The target is a bacterial glutaredoxin: MNSKKNIKIYTTNACGYCKKAKALLNLYDVSYQELIIKNDKDRDYMADLSGGKRTVPQIFIDNLNVGGYDDIYALHKDGKLKNLLI

The starting nanobody, numbered sequentially along its chain: EVQLVESGGGLVQPGGSLRLSCAASGGSSSLTLVGWFRQAPGKEREFVAAINTRLNNRAYADSVKGRFTISADNSKNTAYLQMNSLKPEDTAVYYCAKLGYSSSADWGQGTLVTVSS

Here is the predicted structure of the unmutated complex.
Amino acid sequence: MNSKKNIKIYTTNACGYCKKAKALLNLYDVSYQELIIKNDKDRDYMADLSGGKRTVPQIFIDNLNVGGYDDIYALHKDGKLKNLLI
Amino acid sequence: EVQLVESGGGLVQPGGSLRLSCAASGGSSSLTLVGWFRQAPGKEREFVAAINTRLNNRAYADSVKGRFTISADNSKNTAYLQMNSLKPEDTAVYYCAKLGYSSSADWGQGTLVTVSS
Repeated sequence: MNSKKNIKIYTTNACGYCKKAKALLNLYDVSYQELIIKNDKDRDYMADLSGGKRTVPQIFIDNLNVGGYDDIYALHKDGKLKNLLI
Repeated sequence: EVQLVESGGGLVQPGGSLRLSCAASGGSSSLTLVGWFRQAPGKEREFVAAINTRLNNRAYADSVKGRFTISADNSKNTAYLQMNSLKPEDTAVYYCAKLGYSSSADWGQGTLVTVSS
């Protein structure tokens, strides 16, 4: 385990981008807490933390909302994601 | 395309303070997710701090927590890094970058911070 950060990812079951996001985090060998959205209350809570965004995944590093899969993929492609995670 | 320009570096004694600026230019997009990174000679670039300017939530590297504060002024498309209680190990070139979907692969020139007695 390489991460000192508290990484959280909000997901739903059967979510393709959520699987991609987790795979990308696993590439860096970091631990994360997966928070599975089960009902409207869970989604409302995620949305409050994400500035109204209701889509999954939503990724947080320490409490910083980094966004969804497209956001962490861009960071990965640009060589910045490792620095944020580790 | 948004270009970010770092400024505010300099020579400071241990225990001193500096405020770095990260000004956006050349584009129409506001800063949403901005980070500061640094690279000391012979070392890999490391994360320092980031802010989500819409939510005002922040993250810091453990080595700077309690000493550095990231902030933003959305009306000026500018992010700031207030560095207090500076130590010799904070000596580095500091870079800012736009993060997330619209980020760029390129690093700017950076701004040199030297902490030395």

Every structure and outcome here is a computed prediction, untested by experiment.

## Step 1: N52H

In the binder's CDR2, N52 hydrogen-bonds to the backbone of target N65. Is N52H enhancing, neutral or detrimental for predicted affinity?

Neutral, so the parent sequence stays. Histidine rests against target N65 without that bond. Binder N57 also loses its bond to target N63, while the backbone of binder R45 gains one to target N83, so the changes may offset each other.

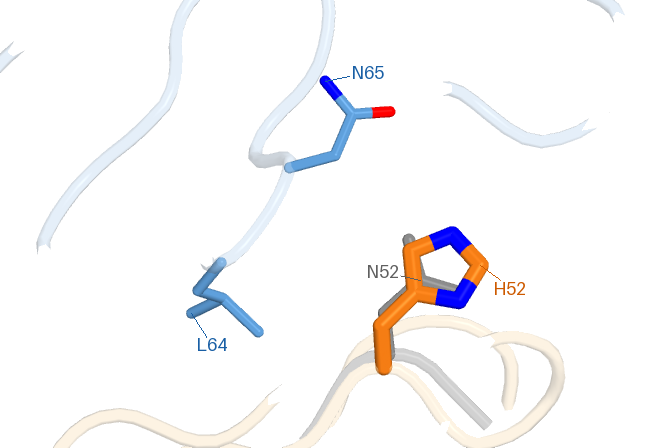
N52H beside target L64 and N65, with the old side chain gray, the new one orange and target residues blue. Each close-up shows one of several predicted models, with close polar atoms joined by dashes; the text follows the consensus of the predictions, so the two can differ.

## Step 2: T32D, Y101K, A105G

T32 in CDR1 has no steady contact. In CDR3, Y101 lies against target D70 and bonds through its backbone to D71, while A105 touches target D78. With T32D, Y101K and A105G, does predicted binding go down?

No, it goes up, and this becomes the parent sequence. K101 keeps the tyrosine's contacts and adds packing against target D71. D32 still has no steady partner, and G105 only grazes target D78 and K80. A positive lysine plausibly suits the two aspartates, though no substitution can be credited alone.

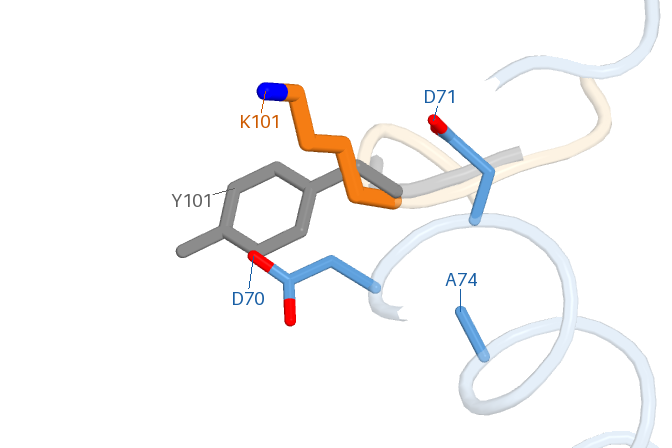
Y101K beside target D70, D71 and A74.

## Step 3: N52S, A97V

Binder N52 bonds to the target's N65 backbone, and A97 in CDR3 sits against target K80. Would N52S with A97V hurt binding?

Yes, it is predicted to hurt badly, and both are dropped. The model cannot place this binder reliably, so contacts offer no explanation. Serine may be too short, or branched valine too bulky.

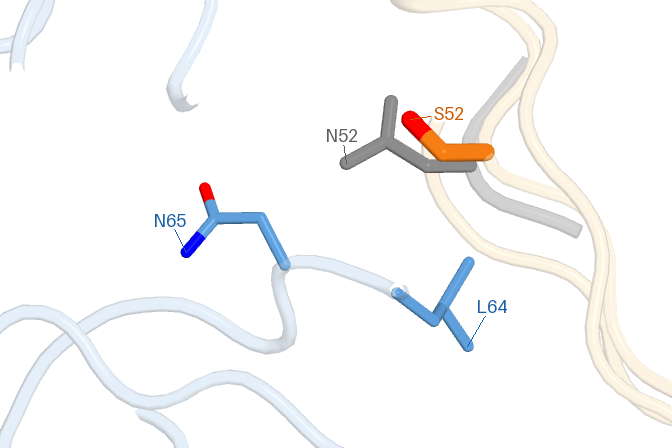
N52S beside target L64 and N65.

## Step 4: I51V, L55F

In CDR2, I51 grazes target L64, and L55 lies against target S50, G51 and N65. Is I51V with L55F a gain, a loss or neutral for predicted binding?

A loss, so neither is kept. V51 stays marginal, F55 keeps target S50 and G51 but loses N65, and binder N57 stops packing against target N63. The rigid ring may fit this edge poorly, although the valine could contribute.

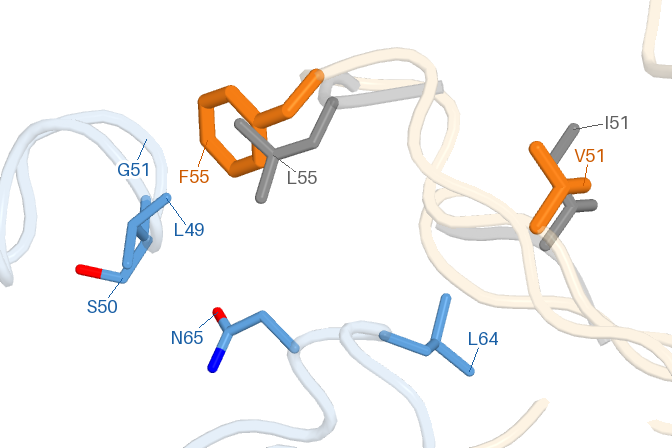
L55F and I51V beside target L49, S50, G51, L64 and N65.

## Step 5: R58I

R58 in CDR2 only brushes target L64. How does R58I look for binding?

Unremarkable, with predicted binding about the same and the parent sequence retained. Isoleucine makes the same faint contact, suggesting that this position contributes little.

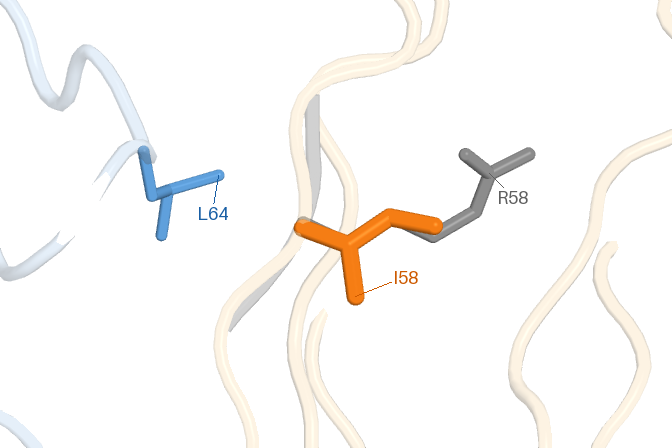
R58I beside target L64.

## Step 6: L33M, L55Q

L33 in CDR1 covers target L64 and V66, while binder L55 meets target S50, G51 and N65. Are L33M and L55Q together enhancing, neutral or detrimental?

Detrimental to predicted affinity, and both are discarded. M33 keeps both partners, and Q55 adds hydrogen bonds to target N65 and the S50 backbone. The contacts do not explain the decline, though burying a polar amide or ordering flexible side chains can be costly.

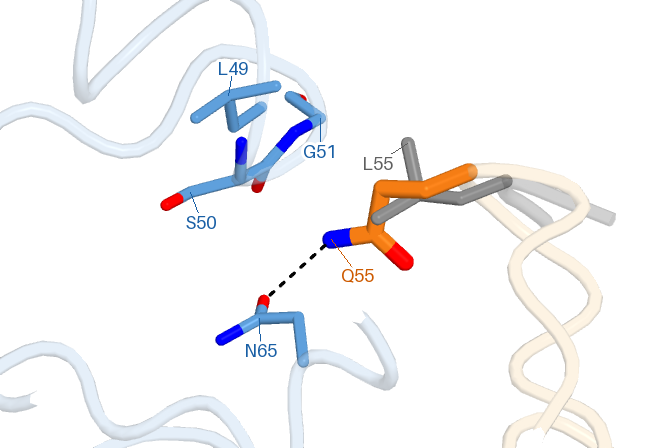
L55Q beside target L49, S50, G51 and N65.

## Step 7: N57Q

N57 in CDR2 touches target N63 and bonds to its backbone. If we introduce N57Q, does predicted binding go down?

No, it rises, and Q57 enters the parent sequence. The amide now bonds to the backbones of target L49 and N65 and lies against L64. Two backbone anchors in place of one probably outweigh the contact lost between binder F47 and target N83.

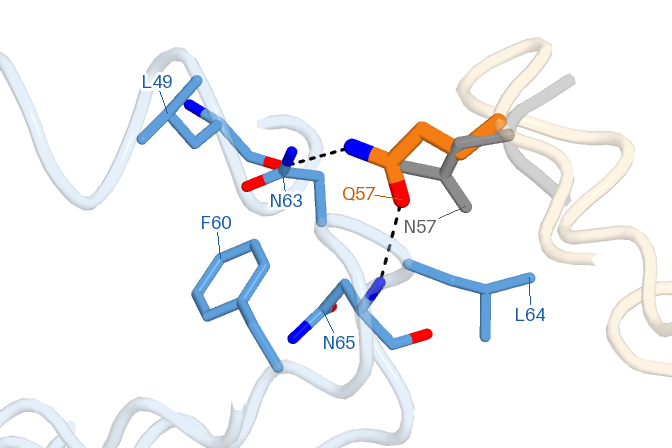
N57Q beside target L49, F60, N63, L64 and N65.

## Step 8: G100Y

G100 in CDR3 skims target D71, A74 and L75. Would G100Y hurt how the binder sticks?

Yes, it is predicted to hurt, so glycine stays. Tyrosine settles against target D71, but binder K101 loses both its bond and its packing there. The bond to target D78 passes from binder S103 to S102. The ring seems to disturb a loop that fits better with glycine.

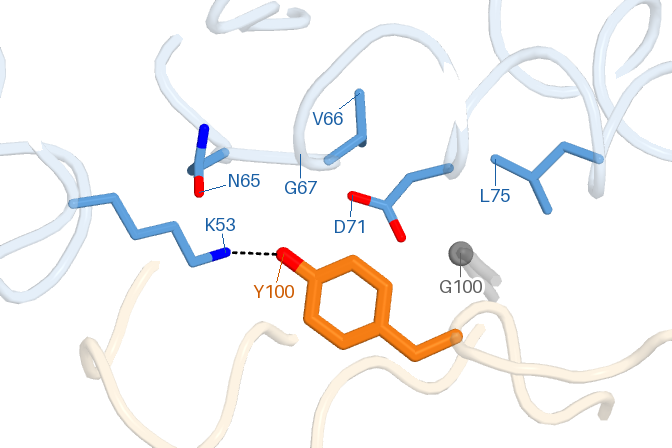
G100Y beside target K53, N65, V66, G67, D71 and L75.

## Step 9: I51Y, L55A

Binder I51 hardly reaches target L64, while L55 presses on target S50, G51 and N65. Is I51Y with L55A a gain, a loss or neutral?

A gain in predicted binding, and both are carried forward. Y51 remains peripheral, and A55 only brushes target L49, S50 and G51. No added contact explains the gain; a smaller residue at 55 may let CDR2 settle more comfortably.

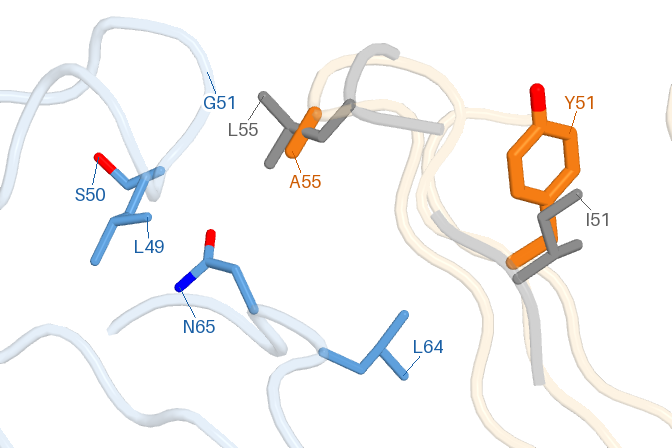
L55A and I51Y beside target L49, S50, G51, L64 and N65.

## Step 10: L33H

Binder L33 rests on the nonpolar side chains of target L64 and V66. How does L33H look for binding?

Very poor: predicted binding deteriorates sharply, and leucine stays. Histidine keeps target V66 and bonds to the N65 backbone but leaves L64, while binder L99 loses target L84. Even with a new salt bridge from binder E44 to target K82, a polar ring appears ill suited to this hydrophobic strand.

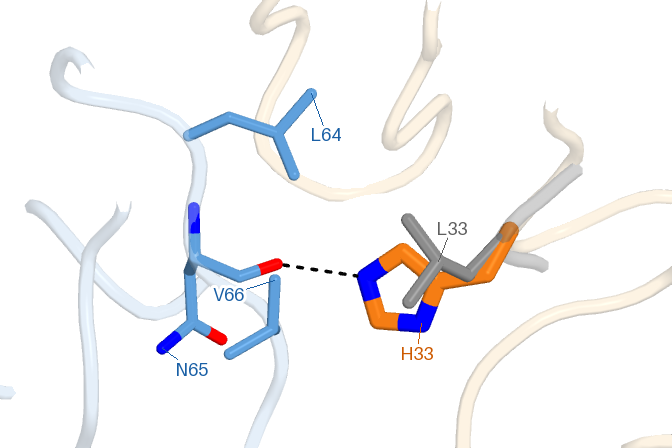
L33H beside target L64, N65 and V66.

## Step 11: A55L, K101F

Binder A55 lightly touches target L49, S50 and G51. Binder K101 lies against target D70 and D71, with a backbone bond to the latter. Are A55L and K101F together enhancing, neutral or detrimental?

Detrimental to predicted affinity, so the parent sequence stands. L55 regains target S50, G51 and N65, while binder R54 comes near the similarly charged target K53. F101 keeps the backbone bond but stops packing against target D71. That repulsion, or removing a positive charge beside the aspartates, could be responsible.

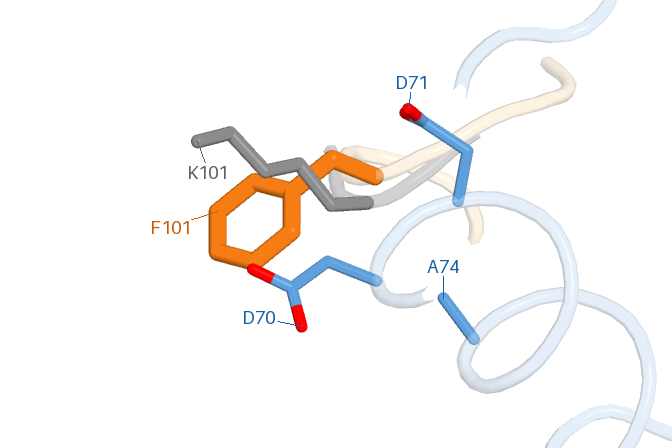
K101F beside target D70, D71 and A74.

## Step 12: Y51N

Binder Y51 makes only glancing contact with target L64. With Y51N, does predicted binding go down?

No, it holds steady, and the parent sequence keeps tyrosine. Asparagine is equally peripheral, while target L64 exchanges binder L33 for A50 as a partner. This tolerance suggests that the gain in step 9 owes more to L55A than to the tyrosine ring.

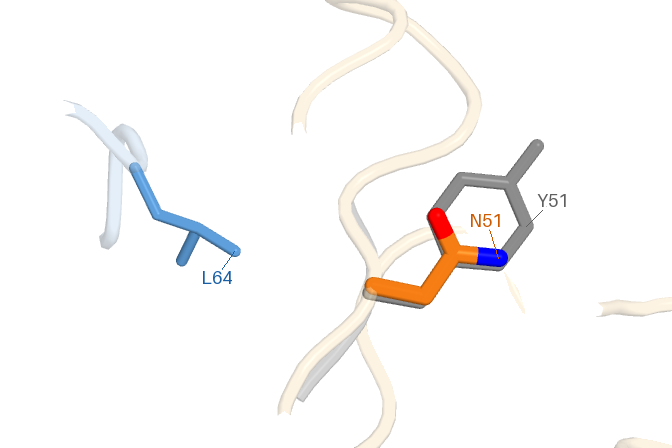
Y51N beside target L64.

## Step 13: R54K

R54 in CDR2 now just grazes target G51. Would R54K hurt binding?

No, it is expected to have no real effect, and arginine stays. Lysine preserves both the charge and the faint contact, which probably explains why so little changes.

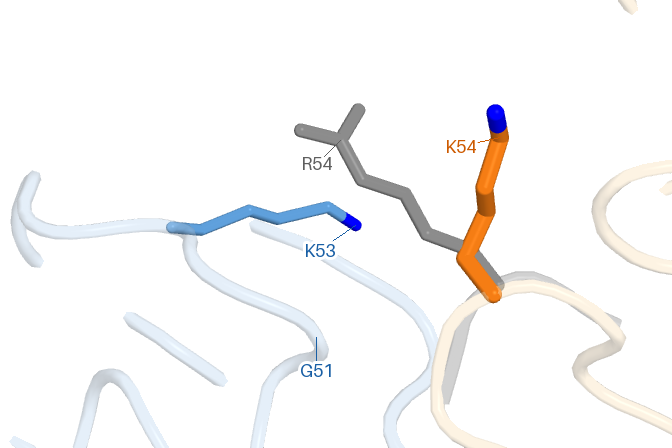
R54K beside target G51 and K53.

## Step 14: Q57N

Binder Q57 bonds to the backbones of target L49 and N65 and touches L64. Is Q57N, which reverses step 7, a gain, a loss or neutral?

A gain in predicted binding, so asparagine returns to the parent sequence. It now makes both backbone bonds and lies against target N63 and L64. Binder A50 also meets target L64, and binder A55 meets target S50. The intervening substitutions at 51 and 55 may let the shorter amide reach both anchors, so the preferred length seems to depend on its neighbors.

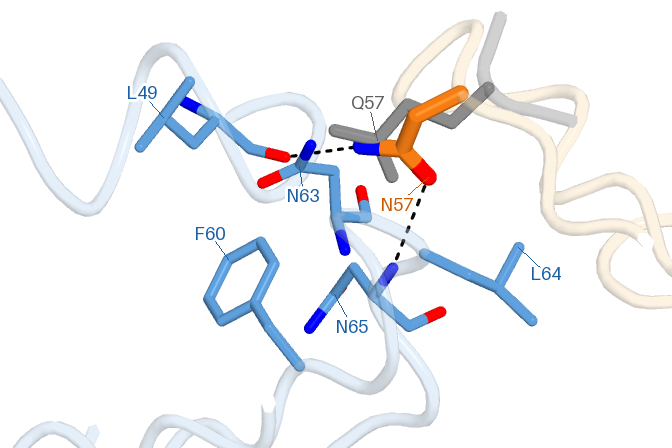
Q57N beside target L49, F60, N63, L64 and N65.

## Step 15: A50V, K101Q, S103A

A50 in CDR2 touches target L64. In CDR3, K101 lies against target D71 and bonds to it through the backbone, while S103 bonds to target D78. How do A50V, K101Q and S103A look for binding?

Poor: predicted binding weakens, and none is kept. V50 adds target L84, but binder L33 and L99 lose target L64 and L84, respectively. Q101 keeps the backbone bond and shifts its packing to target D70, while A103 loses the bond to D78. Crowding, lost charge and the missing hydroxyl could each contribute.

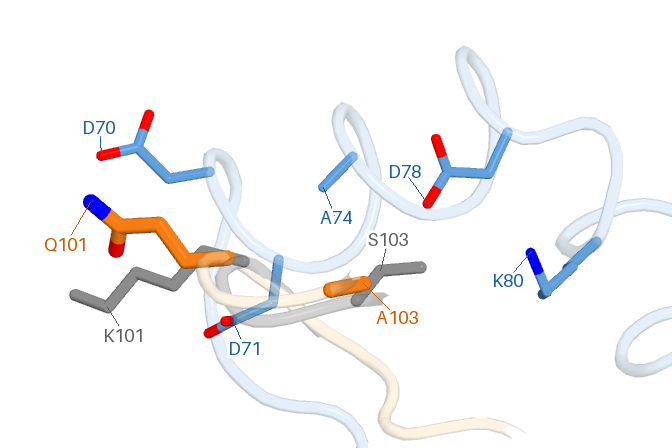
K101Q and S103A beside target D70, D71, A74, D78 and K80.

## Step 16: N52F, N57L

Binder N52 bonds to both the backbone and side chain of target N65, and binder N57 to the backbones of target L49 and N65. Are N52F and N57L together enhancing, neutral or detrimental?

Strongly detrimental to predicted affinity, and both are rejected. No dependable bound arrangement emerges. Neither new side chain can form these hydrogen bonds, so CDR2 plausibly loses its anchors.

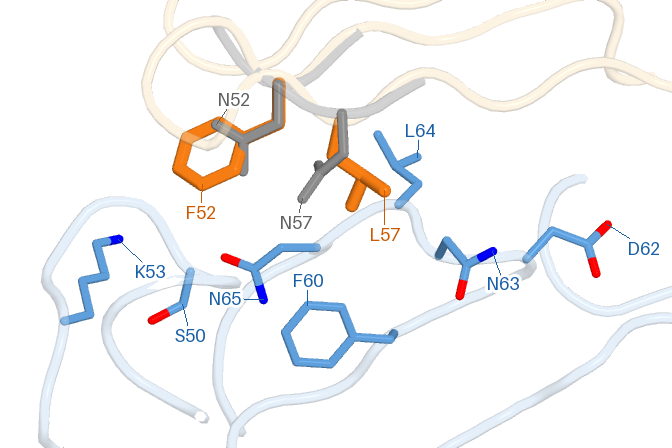
N57L and N52F laid onto the parent sequence's pose, beside target S50, K53, F60, D62, N63, L64 and N65.

## What the predictions favor

The best design carries T32D, I51Y, L55A, Y101K and A105G, and is predicted to bind far better than the start: EVQLVESGGGLVQPGGSLRLSCAASGGSSSLDLVGWFRQAPGKEREFVAAYNTRANNRAYADSVKGRFTISADNSKNTAYLQMNSLKPEDTAVYYCAKLGKSSSGDWGQGTLVTVSS

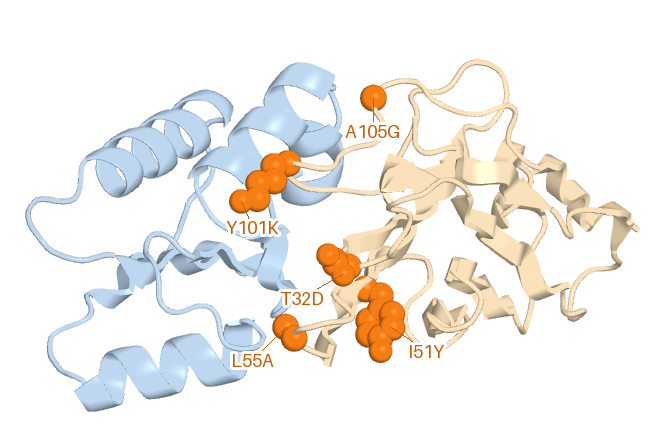
The final complex, with the target pale blue, the binder pale orange and side chains that differ from the start as orange spheres.

The predictions favor nonpolar cover for the target's hydrophobic residues. Binder L33, A50 and A59 gather around target L64, with L33 also reaching V66. Binder L99 spans target L75 and L84, and binder F47 shares L84. Nearby, binder A97 and W107 meet target K80, while binder F37 and the R45 backbone engage target N83.

They also favor polar anchors: asparagines at binder 52 and 57 for target N65 and the L49 backbone, and probably lysine at 101 beside target D71 and serine at 103 for target D78. Small residues appear to suit binder 55 and 100, whereas 51, 54 and 58 tolerate the single substitutions tried.

The clearest things to avoid are histidine at 33 and a bulky ring at 100. Combined substitutions also argue against enlarging 50 or 55, or making both CDR2 anchors hydrophobic. An extra hydrogen bond does not by itself ensure better predicted binding, especially when nonpolar packing is lost to make it.